# Substitutions in a minibinder against a DUF3539 family protein

The target, a DUF3539 family protein from Cyanophyceae: MSETYLNHPTFGLLSRVCLVDEHRSLFTTLYAQRLFFLIIQSPSGLQFDPITRSDAKMMVENRMRAVKRQGYFDEHDTLQIIYKRTFS

The starting 91-residue minibinder: MKEEEFFERYMKDFRKNAKEIIKSLYEQVLEEYGDEGLSDEEIIELTKKNVKEVMIEIYRHNSIERGIEFSEDLKKKVKKFIKELLDEFFS

This is the structural model for those sequences.
């Protein structure tokens, strides 16, 4: 999925942190950036799974390592900025 | 969406996801205060404060987006729910 923002029906506006894999993306609450959701895209729609901060941090770290191994250095630099902004 | 419908959805979703939400906000407290020598009880109280603050702000912003007045009566109702849920969770 390519959306930058999604509106959770209860938790409000979410902003994209990163792609996790082909079908899953990590989002966080736009205000305060305190809650994290794994968004799973399927033919039946979107699933909003809450995850812990530590799991979210690990997913971003794993994505950063993967894109660096693949030579996607611009994406890696972008993720590094997002990582510092989100978790530091 | 009507005020009552939104409140019911909020209660349902918060209860369903309480473990992950509270744990995530607990982790933020640990990152911010974990090296200050606070007791476990002090960390729990800070976590409860963090949860209350975040969940109230989420409710307020979403109410505004839906055209629902975030009155003092509604705020008290939301605060009561959050307190009851936290008391159950940490009992």
């Amino acid at each position: 999925m390519s959306e930058t923002y999604l509106n959770h029906p209860t938790f409000g506006l979410l902003s994209r942190v990163c792609l996790v894999d082909e079908h899953r993306s990590l989002f966080t609450t736009l205000y305060a950036q305190r809650l994290f959701f794994l968004i799973i895209q399927s033919p039946s729609g979107l699933q909003f799974d809450p995850i812990t901060r530590s799991d979210a941090k690990m997913m971003v770290e794993n994505r950063m390592r993967a894109v660096k191994r693949q030579g996607y250095f611009d994406e890696h630099d972008t993720l590094q900025i997002i990582y510092k902004r989100t978790f530091s | 969406m009507k005020e009552e419908e939104f409140f019911e959805r909020y209660m349902k979703d918060f209860r369903k996801n309480a473990k992950e939400i509270i744990k995530s906000l607990y982790e933020q407290v640990l990152e911010e205060y974990g090296d200050e020598g606070l007791s476990d009880e002090e960390i729990i109280e800070l976590t409860k404060k963090n949860v209350k603050e975040v969940m109230i702000e989420i409710y307020r912003h979403n109410s505004i987006e839906r055209g629902i007045e975030f009155s003092e009566d509604l705020k008290k109702k939301v605060k009561k729910f959050i307190k009851e849920l936290l008391d159950e969770f940490f009992s």

Two binder helices face the site. The first runs from the target's Pro9–Phe11 loop past Pro50 to the helix bearing Arg53 and Ser54, while the second meets that same loop, Tyr31 and Arg34.

All structures and binding outcomes here are computed, not measured. Each mutant is made from, and compared with, the working design, the best so far. Residues belong to the binder unless identified as the target's.

## Mutant 1

Problem: What happens with tryptophan in place of Ile21 and phenylalanine in place of His61?

Solution: Predicted binding is weaker. Ile21 rests against target Phe11 and Leu35, and His61 against target Tyr31. The mutant has no reliable placement. Tryptophan may crowd the interface, but either substitution could be responsible.

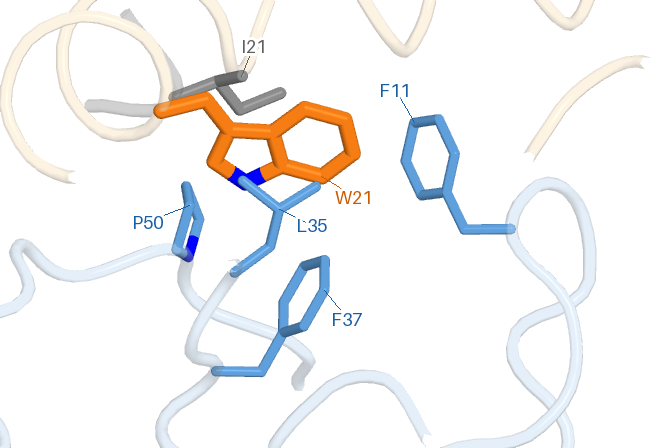
Tryptophan in place of Ile21 near target Phe11 and Leu35, with the old side chain gray, the new orange and target residues blue. Throughout, dashed lines are the polar contacts of just the one model drawn; only those that persist from model to model count as bonds in the text.

## Mutant 2

Problem: How does tyrosine in place of Phe6 fare?

Solution: It is predicted to be harmless. Phe6 only grazes target Pro9 and Thr10, whereas tyrosine hydrogen-bonds to that threonine's backbone. Lost packing around target Arg53 and Ser54 may offset this. Phe6 stays.

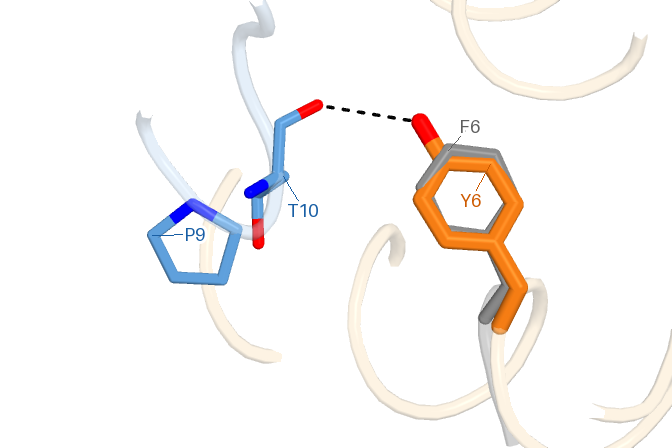
Tyrosine in place of Phe6, beside target Pro9 and Thr10.

## Mutant 3

Problem: What follows from glutamine in place of Leu25 and tyrosine in place of Arg66?

Solution: Predicted binding is about the same. Position 25 trades packing against target Arg34 and Leu35 for a hydrogen bond to that arginine's backbone. Tyr66 preserves Arg66's bond to the backbone of target Pro9. Neither is kept.

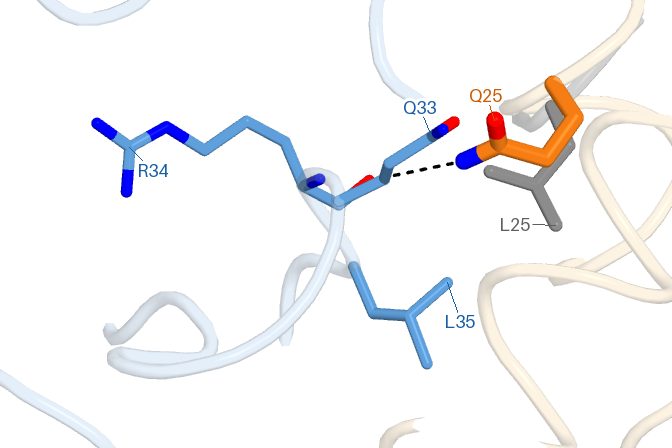
Glutamine in place of Leu25, near target Gln33, Arg34 and Leu35.

## Mutant 4

Problem: What about leucine in place of Phe6 and histidine in place of Met55?

Solution: This is a poorer predicted binder, with no dependable complex. Phe6 is peripheral, but Met55 lies against target Phe11, where polar histidine may be a worse partner.

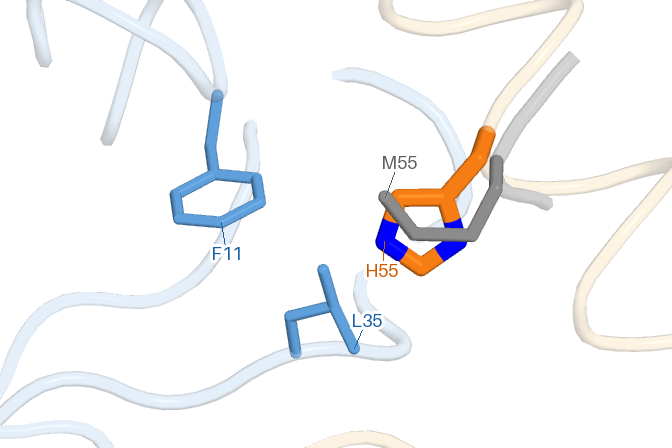
Histidine in place of Met55, near target Phe11 and Leu35.

## Mutant 5

Problem: How do valine in place of Leu25 and serine in place of His61 compare?

Solution: Predicted binding is much weaker, and the arrangement is uncertain. Both side chains shrink, possibly losing Leu25's reach to target Arg34 and Leu35 and His61's to target Tyr31.

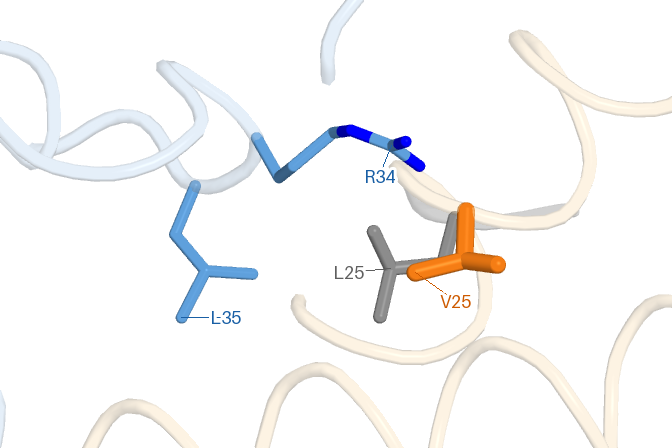
Valine in place of Leu25, overlaid on the earlier design's pose near target Arg34 and Leu35.

## Mutant 6

Problem: What results from aspartate in place of Glu27 and phenylalanine in place of Arg66?

Solution: The mutant scores far below the working design and docks unreliably. Glu27 hydrogen-bonds to the backbone of target Arg53 and Ser54, which shorter aspartate may not reach. Phenylalanine's side chain, unlike arginine's or tyrosine's, cannot donate a hydrogen bond to target Pro9.

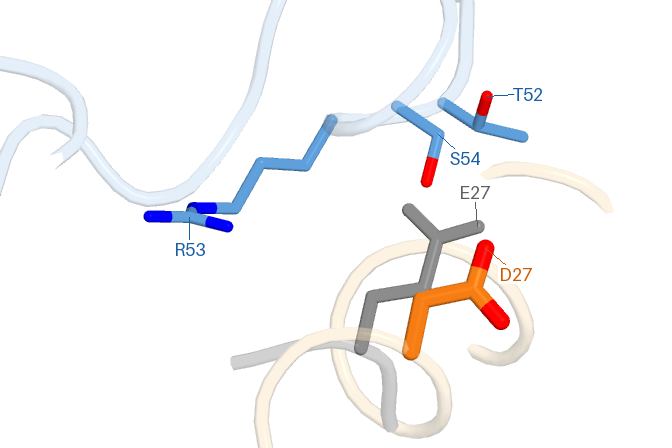
Aspartate in place of Glu27, near target Thr52, Arg53 and Ser54.

## Mutant 7

Problem: Does alanine in place of Gly34 matter?

Solution: It is predicted to be harmless. Neither residue at this loop position steadily contacts the target. Gly34 remains.

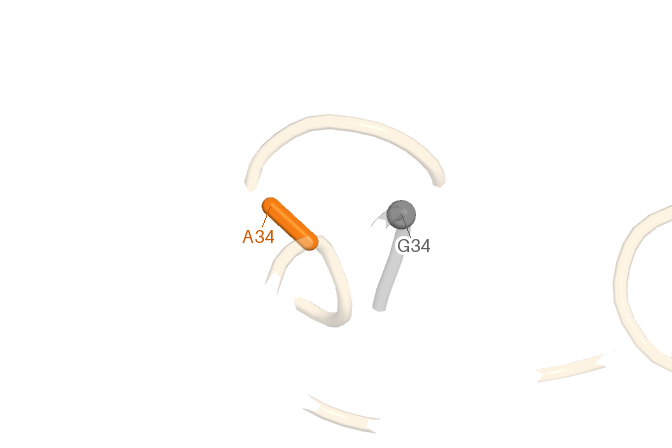
Alanine in place of Gly34, with no target residue close enough to draw.

## Mutant 8

Problem: What does alanine in place of Phe14 do?

Solution: It is predicted to be harmful. Phe14 only brushes target Phe11, and alanine makes no steady contact. Yet distant Glu27 loses its bonds to the backbone of target Arg53 and Ser54, suggesting that the ring helps position the first helix.

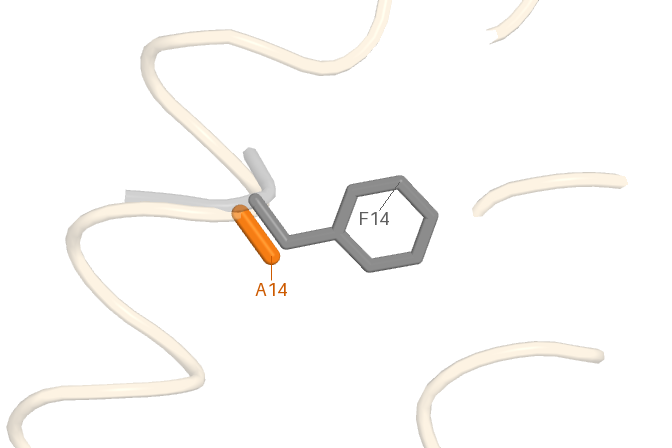
Alanine in place of Phe14, with no target residue in drawing range.

## Mutant 9

Problem: How do tryptophan in place of Asn17 and tyrosine in place of Asn62 perform?

Solution: The pair is predicted to diminish binding, and no convincing complex emerges. Asn17 sits against target Pro50, and Asn62 bonds to the backbone of target Thr10. Either spot may lack room for a large ring.

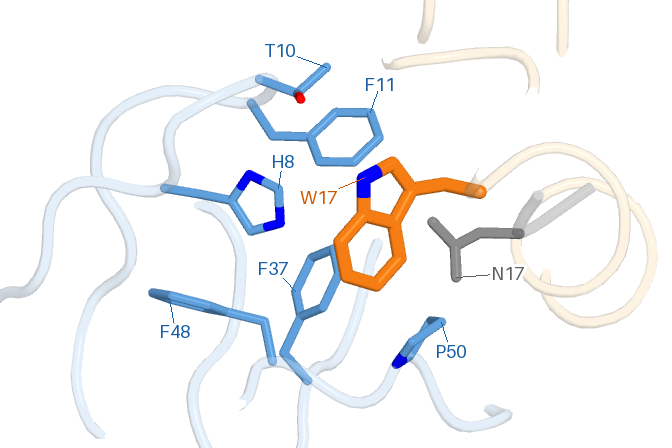
Tryptophan in place of Asn17, near target Phe11, Phe37 and Pro50.

## Mutant 10

Problem: What happens with glutamine in place of Asn62?

Solution: Predicted binding is stronger. Asparagine bonds only to the backbone of target Thr10. Glutamine, the same amide on a longer arm, bonds to the backbones of target Pro9 and Thr10 and packs against the threonine. The extra reach probably explains the gain, and Gln62 joins the working design.

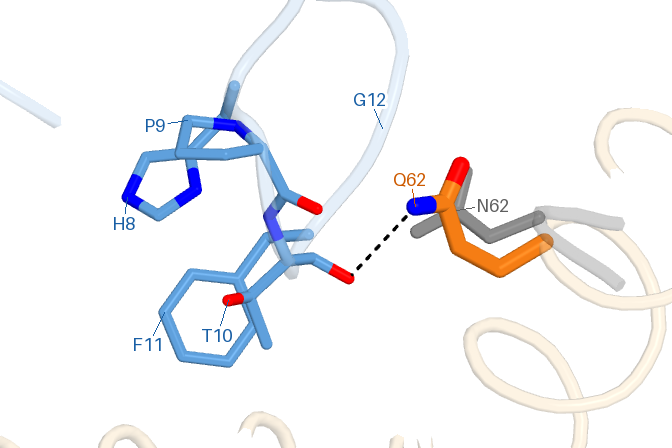
Glutamine in place of Asn62, beside target Pro9, Thr10 and Gly12.

## Mutant 11

Problem: What comes of leucine in place of Asp13 and methionine in place of Asn17?

Solution: This is a far poorer predicted binder, without a trustworthy pose. Leucine cannot reproduce Asp13's hydrogen bond to target Thr10, and methionine may be too long beside target Pro50.

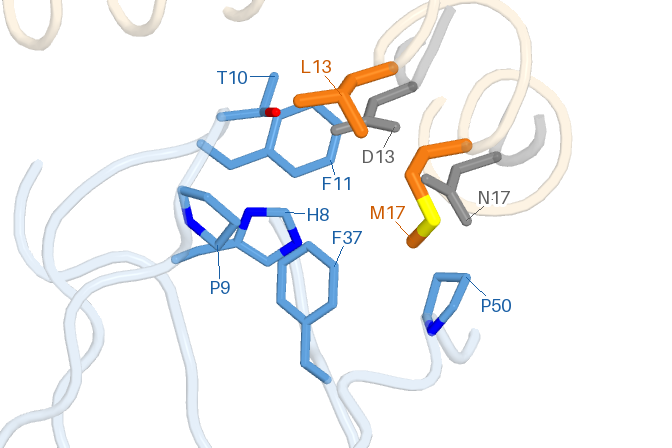
Leucine in place of Asp13 and methionine in place of Asn17, overlaid on the earlier design's pose near target Thr10, Phe11 and Pro50.

## Mutant 12

Problem: What about tyrosine in place of Phe14 and leucine in place of Asn17?

Solution: Predicted binding is much weaker, with the placement unresolved. Tyrosine adds a hydroxyl near hydrophobic target Phe11, and leucine adds bulk beside target Pro50. Either might disturb the fit.

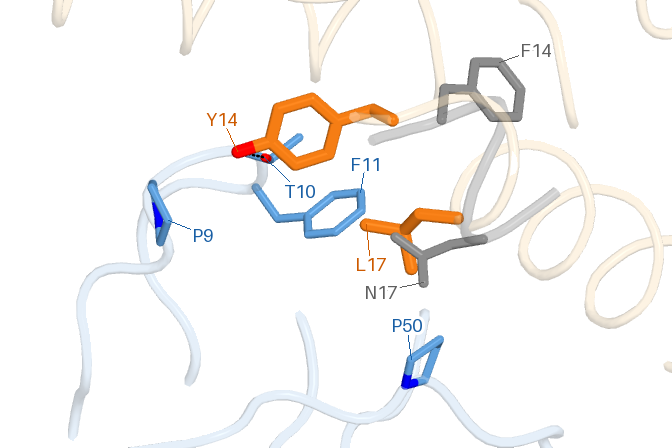
Tyrosine in place of Phe14 and leucine in place of Asn17, near target Phe11 and Pro50.

## Mutant 13

Problem: How do leucine in place of Asp13 and asparagine in place of Glu31 fare?

Solution: The mutant scores far below the working design and has no credible pose. Both acids vanish: Asp13, which bonds to target Thr10, and Glu31, which forms a salt bridge with target Arg53. Leu13 recurs from mutant 11, making it suspect, though it is never tested alone.

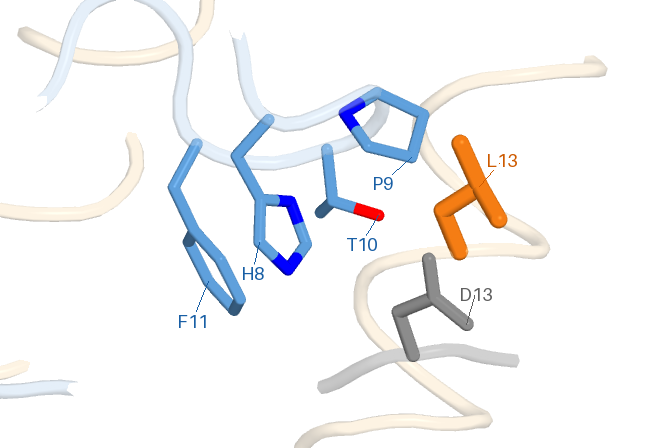
Leucine in place of Asp13, near target Thr10 and Phe11.

## Mutant 14

Problem: What follows from isoleucine in place of Leu30 and arginine in place of Glu65?

Solution: Together they are predicted to boost binding. Neither original residue steadily touches the target, nor does Ile30, but the longer Arg65 hydrogen-bonds to target Asn7. Phe14 also settles against target Thr10 and Phe11, while Tyr10, Asp13 and Met55 lose packing there. The new bond plausibly helps, though its effect is not isolated. Both substitutions are carried forward.

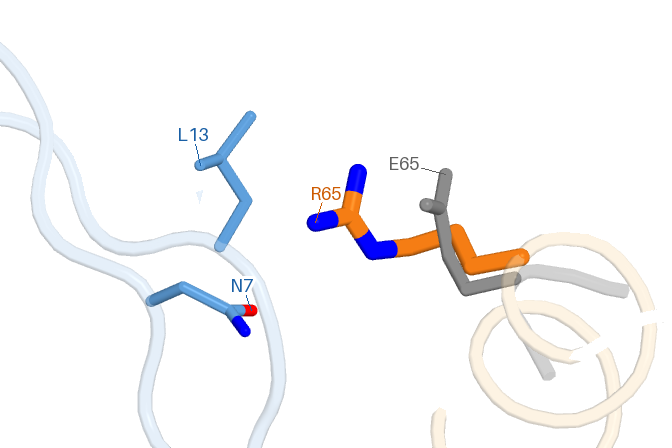
Arginine in place of Glu65, near target Asn7 and Leu13.

## Mutant 15

Problem: What results from methionine in place of Phe6 and phenylalanine in place of Arg9?

Solution: Predicted binding is far weaker, and no reliable complex forms. Arg9 leans on target Pro9, which Phe6 merely skims. These modest contacts do not explain so large a drop.

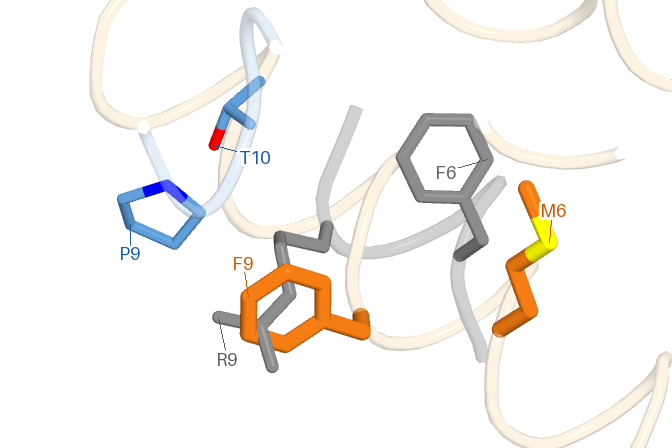
Methionine in place of Phe6 and phenylalanine in place of Arg9, beside target Pro9 and Thr10.

## Mutant 16

Problem: How do alanine in place of Asn17 and isoleucine in place of Leu25 compare?

Solution: This is a far better predicted binder. Alanine keeps the contact with target Pro50, while position 25 shifts from target Arg34 and Leu35 to Gln33. Gln28 gains hydrogen bonds to the backbone of target Ala32 and Arg34. Small, helix-friendly alanine may allow a closer fit, consistent with the losses accompanying bulkier residues at 17, but the pair shares the credit. Both enter the working design.

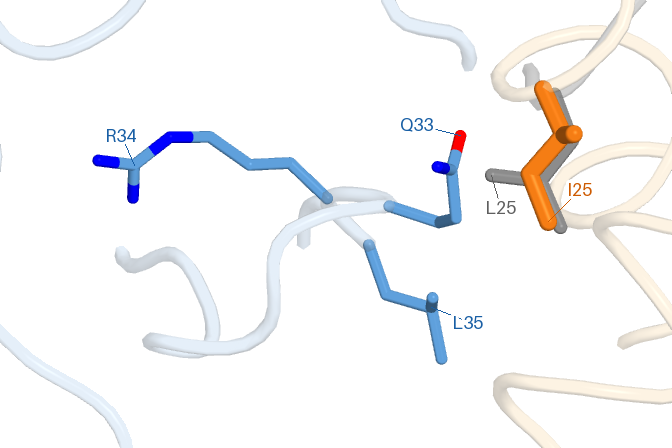
Isoleucine in place of Leu25, near target Gln33, Arg34 and Leu35.

## Mutant 17

Problem: What happens with methionine in place of Ile21 and serine in place of Arg65?

Solution: The pair is predicted to diminish binding sharply. Met21 keeps Ile21's contact with target Leu35 but loses target Phe11, and short Ser65 gives up the bond to target Asn7. Ser24 and Glu27 also each lose a bond to the target backbone, suggesting a wider loosening.

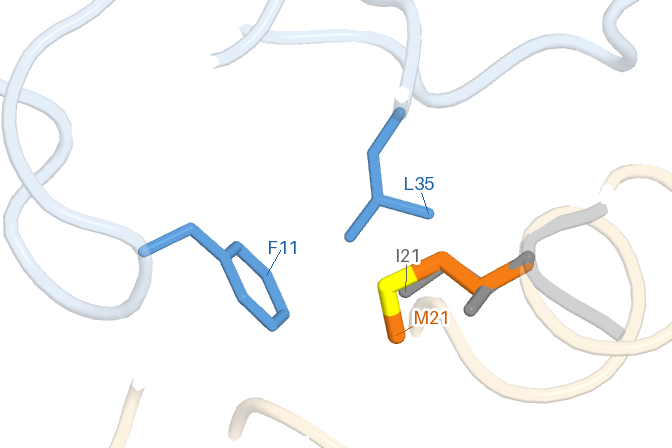
Methionine in place of Ile21, near target Phe11 and Leu35.

## Mutant 18

Problem: What about alanine in place of Glu20 and proline in place of Ile58?

Solution: Predicted binding is much weaker. Ala20 retains target Pro50 and Ile51 but loses Thr52, and position 58 moves from target Tyr31 to Phe11. Proline lacks a backbone NH and may distort the second helix, though the pairing leaves the cause open.

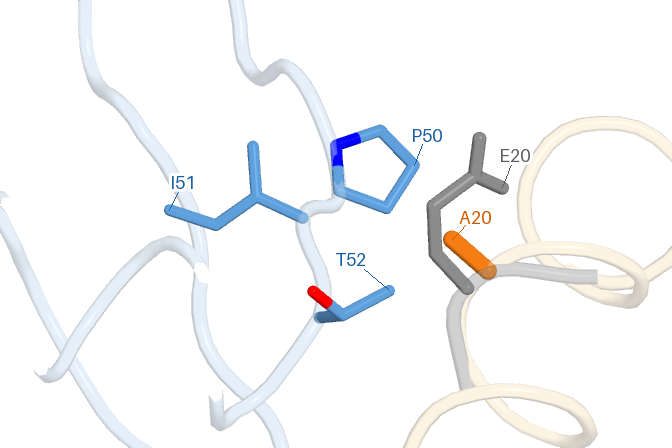
Alanine in place of Glu20, near target Pro50, Ile51 and Thr52.

## What the target wants

The best design is mutant 16, carrying Ala17, Ile25, Ile30, Gln62 and Arg65: MKEEEFFERYMKDFRKAAKEIIKSIYEQVIEEYGDEGLSDEEIIELTKKNVKEVMIEIYRHQSIRRGIEFSEDLKKKVKKFIKELLDEFFS

Its predicted binding is far stronger than the starting design's, and its interface is confidently modelled.

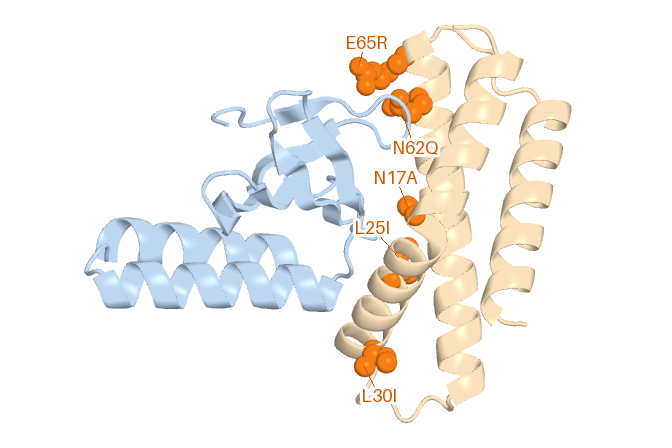
The final complex, with the target pale blue, the binder pale orange and side chains that differ from the start as orange spheres.

The predictions favor a hydrophobic center: Phe14 and Ile21 against target Phe11, Ile21 and Val54 against target Leu35, and Ile25 against target Gln33. Small Ala17 faces target Pro50, while Ile58 and His61 meet target Tyr31.

On one side, they favor polar side chains with sufficient reach: Asp13 bonding to target Thr10, Gln62 and Arg66 to the backbone of target Pro9, and Arg65 to target Asn7. On the other, Ser24, Glu27 and Gln28 bond to the target backbone, and acidic Glu31 pairs with target Arg53 and Lys57.

They disfavor bulk at 17 and 21, stripping the ring from 14, removing the acids at 13 and 31, shortening 27 or 65, and proline within the second helix. Most of these cautions come from paired substitutions. Only the gain from Gln62 and the loss from Ala14 are isolated.